# Designing a minibinder against a DUF3617 family protein

The target was a DUF3617 family protein from Alphaproteobacteria.

Target sequence: MFGQLRPGTWGIRERGEDRARRVCLRSERDLVQLRHRGQSCRRIVIEDNASAATIQYSCGGSGYGRTSIRRESPDLVQLRTDGFDGGAPFSFEAEGRRVGDCR

Starting binder sequence: MKLPKAELRKLMKEYYDNELAPFYEEQGYDVNPSSYELFLSYLESDENFKELIKMFQNMLKYVIKRIKDEEKRAKLEEMLEVLKAQ

Computed backbone of the complex, before any changes:
Amino acid sequence: MFGQLRPGTWGIRERGEDRARRVCLRSERDLVQLRHRGQSCRRIVIEDNASAATIQYSCGGSGYGRTSIRRESPDLVQLRTDGFDGGAPFSFEAEGRRVGDCR
Amino acid sequence: MKLPKAELRKLMKEYYDNELAPFYEEQGYDVNPSSYELFLSYLESDENFKELIKMFQNMLKYVIKRIKDEEKRAKLEEMLEVLKAQ
């Protein structure tokens, strides 16, 4: 699935929000670990095919999560992520859309 | 006091179901089936058990700092001490 996504800057908009957060997509971690960005976490692939992936990740005491991503095109994904960040739960859906190059 | 893993798993599940999840729901967090399934998968895994203990300690600390009921807080503090001894 991740090899089917165009690299570059992606806008990630959480459901219910008007503004998208920008993320430079360099590896799958950049979309999988939205609440644990920049952390080197252990990952387990639950599912990964041409159009969808489900990744479980663990960042030790900083928390853990599970992210499901469905690819609609090389430039468009729908995702859901659930888990715990530091001791509080998080659960949200978001749309990711490629908006340009990283710079 | 150290506990057998099976007993410790049972205690963590009981505390999660009866104390942590209700608190999170009261605070307006969405404790949906996926988050619960993920917790259960870690609870049953030998590979992830050590990480689960650390994560559960942080969950307890989070709730302890915010819960108003003194009797419930003392109960959670006792569980936190049990986990620290593991």

All structures and outcomes described here were predicted computationally, and none came from an experiment.

## The binder's loop and salt bridges

Trial 1 combined D30N and E37R. The binder's loop residue D30 had rested against target S91, while E37 in helix 2 had formed a salt bridge with target R66. Built from the starting design, the variant was predicted to be neither stronger nor weaker, and it was set aside. N30 still touched target S91, but R37 found no stable partner, suggesting that the salt bridge was dispensable.

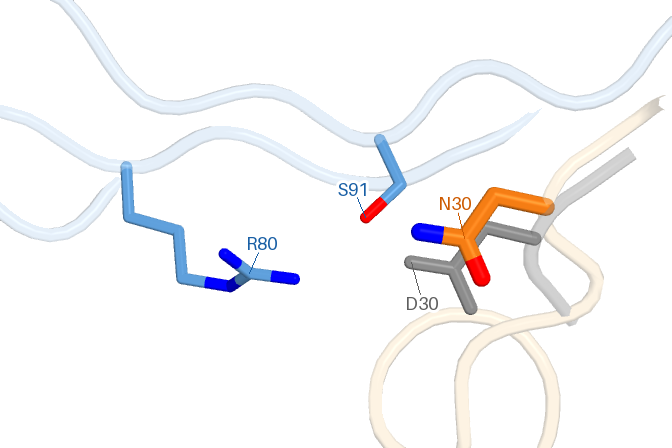
D30N beside target R80 and S91, with the old side chain in gray, the new one in orange and target residues in blue. Here and below, any dashes link polar atoms that lie close in one sampled model; the text follows the consensus of the predictions, so the two can differ.

Trial 2 made E51D in helix 3, where the glutamate had paired with target R42 and hydrogen-bonded to target S58. With this substitution, modelled binding appeared unaffected, so E51 stayed. The shorter aspartate kept the salt bridge, lost the hydrogen bond and lay against target G60, while binder M55 reached target F84. Preserving the charge may have been enough.

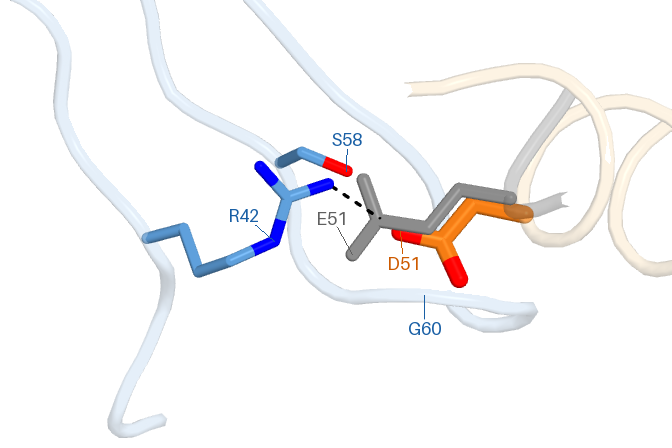
E51D with target R42, S58 and G60.

## Helix 2 and the preceding loop

Trial 3 paired S35L with Y42M in helix 2. S35 had only grazed target D82, G83 and F90, and Y42 had leaned on target S58 and Y64. The binder bearing both was predicted to engage the target far more tightly than the starting design, and it became the current lead.

L35 packed against target D82, G83 and F84, whereas M42 retained only target Y64. Binder S34 gained a hydrogen bond to target D82, and binder M55 met target G86. Leucine plausibly filled the space over target G83, which has no side chain, although neither substitution was tested alone.

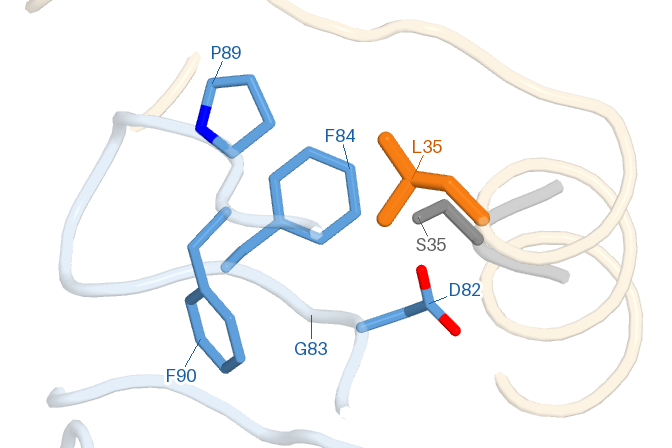
S35L with target D82, G83, F84 and F90.

Trial 4, Y29F, removed the hydroxyl from a loop tyrosine that sat against target A88 and P89. The variant was computed to be neither a stronger nor a weaker binder than the current lead and was not kept. F29 made the same contacts, so the ring probably mattered more than its hydroxyl.

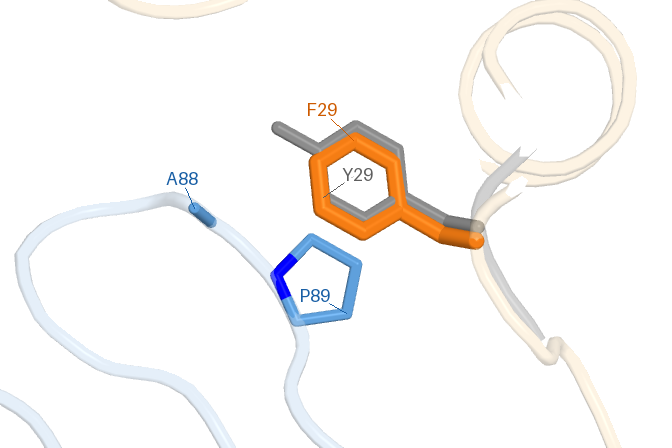
Y29F beside target A88 and P89.

Trial 5 introduced M42D where the methionine had packed against target Y64. In its presence, predicted binding appeared greatly diminished, and M42 was retained. D42 merely brushed target R42 and I44, and the binder shifted on the target. Binder Y16, Y29 and D30 lost their respective contacts with target F84, A88 and S91, and D30 came near the like charge of target D82. A short, charged side chain was probably a poor cover for an aromatic ring.

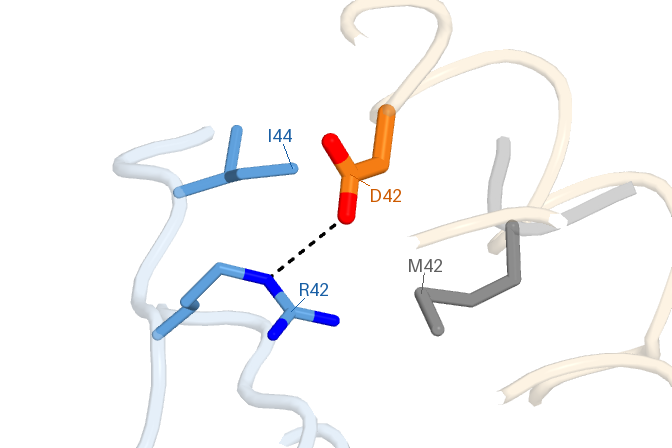
M42D near target R42 and I44, with the old binder laid onto the new pose.

Trial 6 tested L38R in helix 2, replacing a leucine nestled among target Q56, Y64, G65 and R66. This binder was expected to engage the target less tightly than the current lead and was dropped. R38 held only target Q56 and Y64. Binder S34 lost its hydrogen bond to target D82, and binder N32 switched from target S91 to D82. A long, positive side chain likely fitted poorly over the glycine and beside the target's own arginine.

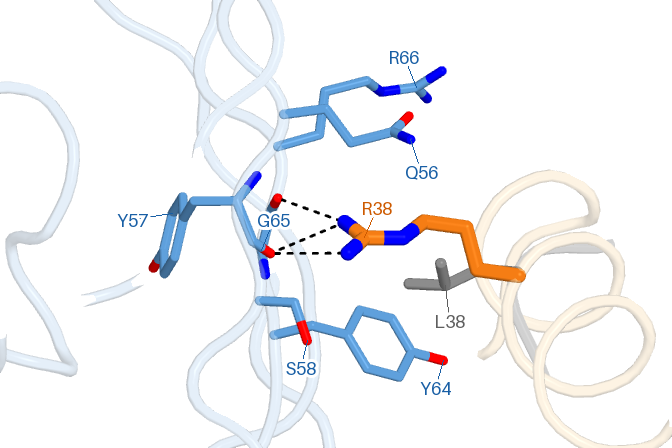
L38R with target Q56, Y64, G65 and R66, the old binder superimposed on the new pose.

## Around target Y64, F84 and S91

Trial 7 made M55F in helix 3, where the methionine had touched target G63, Y64 and G86. The variant came out neither stronger nor weaker than the current lead in the prediction and was not adopted. F55 kept target G63 and Y64 and traded G86 for F84, while binder M59 lost target G87. Aromatic bulk seemed to rearrange the packing without improving it.

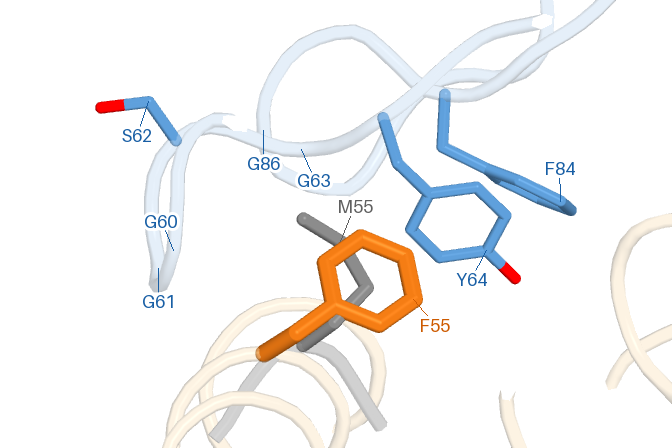
M55F among target G63, Y64, F84 and G86.

Trial 8 applied D30N alone, at the loop position lying against target S91. Computed binding appeared unaffected, and the current lead stood. N30 added a hydrogen bond to the backbone of target S91, while binder M59 lost touch with target G87. The new bond may have done little more than replace one to water.

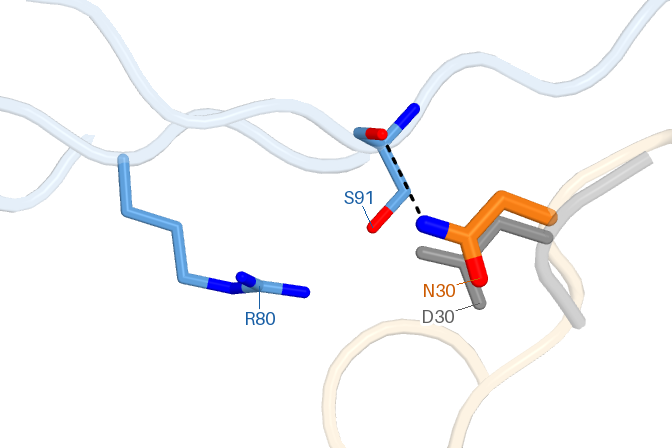
D30N next to target R80 and S91.

Trial 9 introduced F39I in helix 2, where the phenylalanine had made only glancing contact with target Y64. The binder bearing it was predicted to hold the target less tightly than the current lead, so F39 stayed. Both I39 and binder M55 gained packing against target F84, which did not explain the loss. The ring may have supported the binder's own fold.

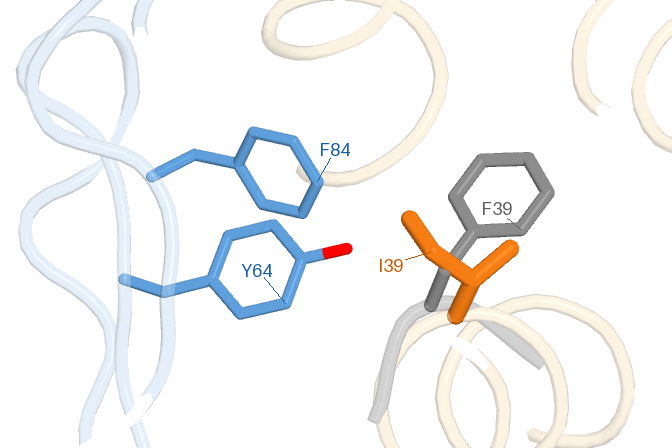
F39I with target Y64 and F84.

## Helices 1 and 3 at the target's loops

Trial 10 combined Y16F in helix 1 with N58D in helix 3. Y16 had packed against target F84, and N58 had hydrogen-bonded to the backbone of target G61. The variant was modelled as a weaker binder than the current lead and was discarded. F16 kept its contact, but D58 only skimmed target G61, S62, G86 and G87. Aspartate cannot donate a hydrogen bond to a backbone carbonyl as asparagine can, a plausible cause, though Y16F may also have contributed.

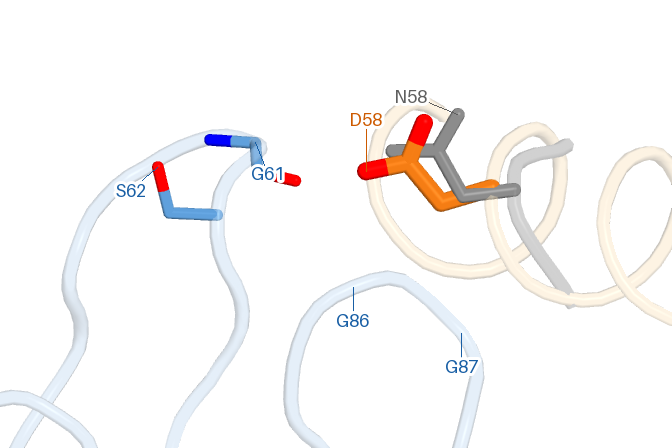
N58D near target G61, S62, G86 and G87.

Trial 11 paired Y24E with D30E. Y24 in helix 1 had hydrogen-bonded to the backbone of target G87 and rested on target P89, and D30 had touched target S91. With both present, predicted binding appeared sharply diminished, and neither was kept. E24 retained only the proline contact, E30 had no lasting partner, and binder Y29 lost target A88. The missing tyrosine was a likely cause, but this trial could not separate the substitutions.

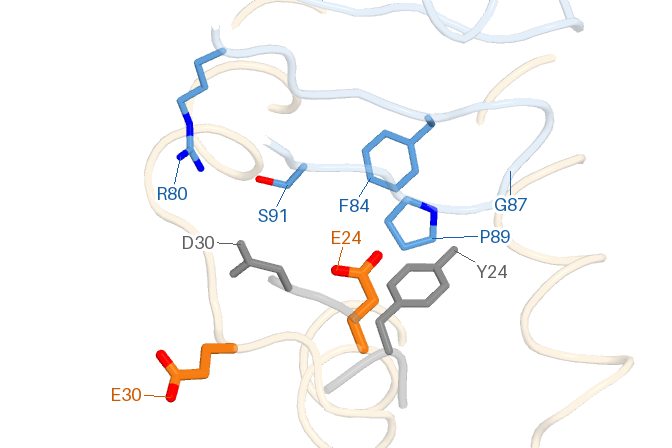
Y24E and D30E with target F84, G87, P89 and S91.

Trial 12 made Y24T alone, again replacing the tyrosine that spanned target G87 and P89. This binder was computed to engage the target far less tightly than the current lead and was rejected. T24 touched the proline but made no backbone hydrogen bond, and binder Y29, D30 and L38 lost target A88, S91 and R66, respectively. Both replacements at position 24 suggested that tyrosine's long, rigid reach anchored this side of the interface.

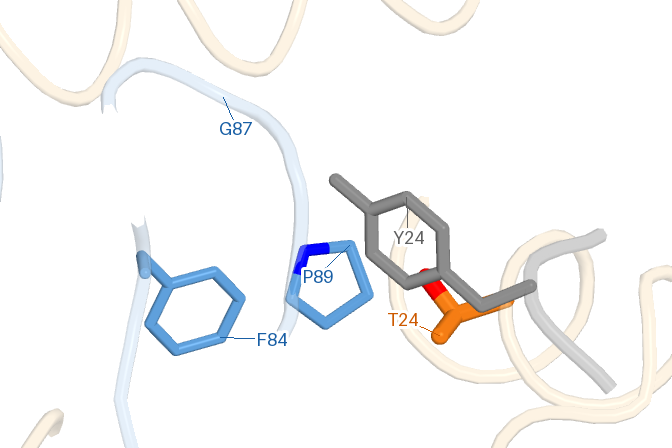
Y24T with target F84, G87 and P89.

## Helices 2 and 3 along target G60 to R66

Trial 13 introduced L52A in helix 3, where the leucine had scarcely reached target Y64. Built from the current lead, this variant was predicted to be the stronger binder and took its place. A52 had no persistent target contact, but binder K54 gained target G61, and binder M55 lost target G86. The effect was presumably indirect, with the small, helix-favoring alanine perhaps letting helix 3 settle differently.

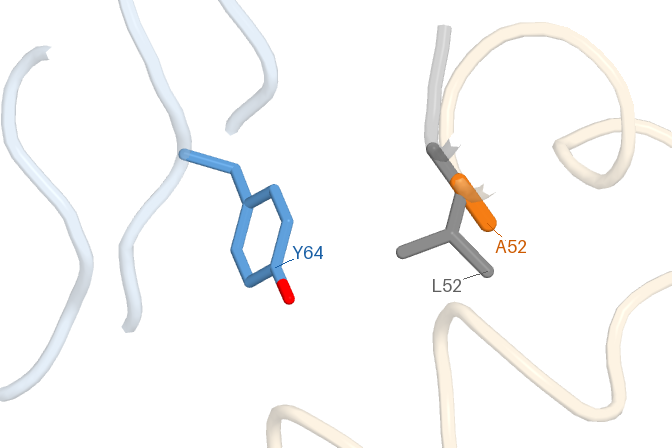
L52A near target Y64.

Trial 14 combined L38F and F39L. L38 had packed against target Q56, Y64, G65 and R66, while F39 had lightly touched target Y64 and F84. Modelled binding appeared greatly diminished, so the current lead was unchanged. L39 packed against target Y64, but F38 lost target G65 and R66, and binder Y16 and Y29 lost target F84 and A88. Like arginine, phenylalanine may have been too large for position 38, although removing the ring at 39 could also have hurt.

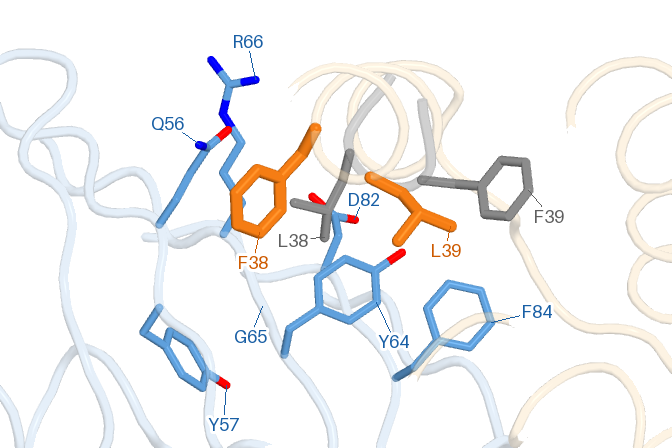
L38F and F39L with target Q56, Y64, G65, R66 and F84.

Trial 15 tested M55N, replacing a methionine that by then lay against target G63, Y64 and F84. The binder bearing it was predicted to engage the target more tightly and became the current lead. N55 hydrogen-bonded to the backbone of target G60 and G63 and packed against target G61, G63 and Y64. Glycines leave the backbone accessible, so a small polar group probably suited this stretch better than methionine or phenylalanine had.

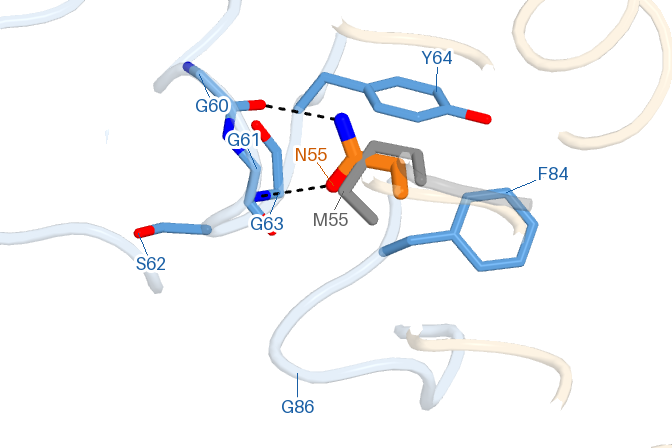
M55N among target G60, G61, G63, Y64 and F84.

Trial 16, N55D, put a charge in place of the amide bonded to target G60 and G63. The variant was computed to be neither stronger nor weaker than the current lead, and N55 stayed. D55 lost the bond to target G60 but kept the packing and the bond to target G63, while binder M59 gained target Y64. A compact fit with that remaining bond apparently sufficed.

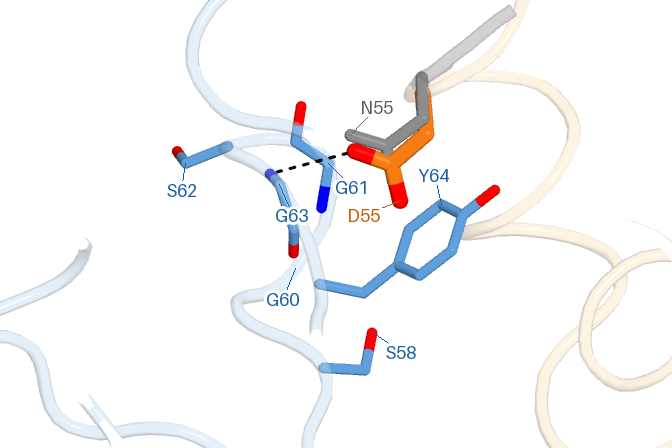
N55D with target G60, G61, G63 and Y64.

Trial 17 paired N55M with M59I in helix 3. N55 had bonded to the backbone of target G60 and G63, and M59 had rested on target F84 and G87. In their presence, predicted binding appeared much diminished, and both were rejected. M55 touched only target Y64 and I59 only target F84, while binder Y16 and K54 lost target F84 and G61. Undoing M55N likely explained part of the loss, and the shorter, branched isoleucine may have added to it.

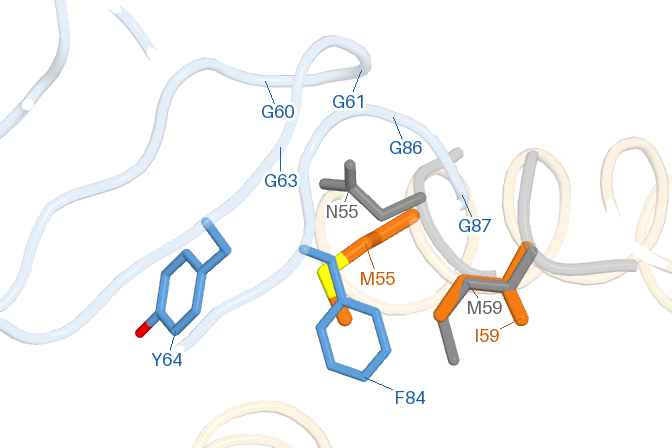
N55M and M59I with target G60, G63, Y64, F84 and G87.

## The whole interface

The best design came from trial 15 and carried S35L, Y42M, L52A and M55N. It was predicted to bind far better than the starting design, with a confidently modelled interface.

Final binder sequence: MKLPKAELRKLMKEYYDNELAPFYEEQGYDVNPSLYELFLSMLESDENFKEAIKNFQNMLKYVIKRIKDEEKRAKLEEMLEVLKAQ

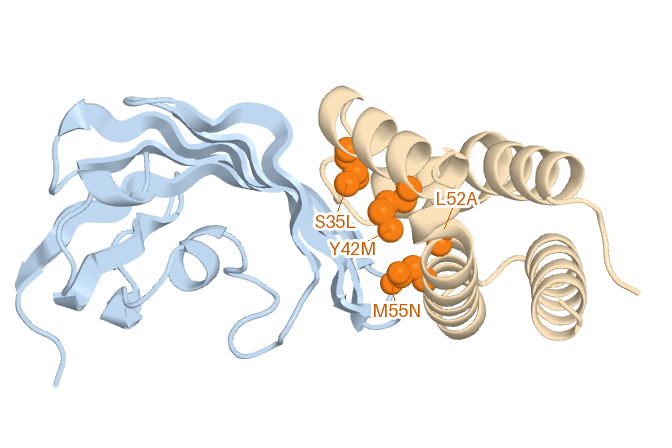
The final complex, with the target in pale blue, the binder in pale orange and side chains that differ from the start as orange spheres.

The predictions favored nonpolar side chains along binder helix 2: L35 over target D82 to F84, L38 against target Q56 and Y64 to R66, and M42 on target Y64. The benefit of L35 and M42 was seen only as a pair. At the margin, they favored the binder's aromatic F39 and small A52.

Near the target's glycines, they favored side chains that hydrogen-bonded to backbone: binder Y24 to target G87, N58 to target G61, and asparagine or aspartate at 55 to target G63. Binder Y16 and M59 covered target F84. Either aromatic tried at binder position 29, either acid at 51 and asparagine at 30 were tolerated.

The predictions argued against aspartate at binder position 42, arginine at 38, isoleucine at 39 and shorter replacements for Y24. L38F, N58D and M59I also looked risky, though each was tested only alongside another substitution.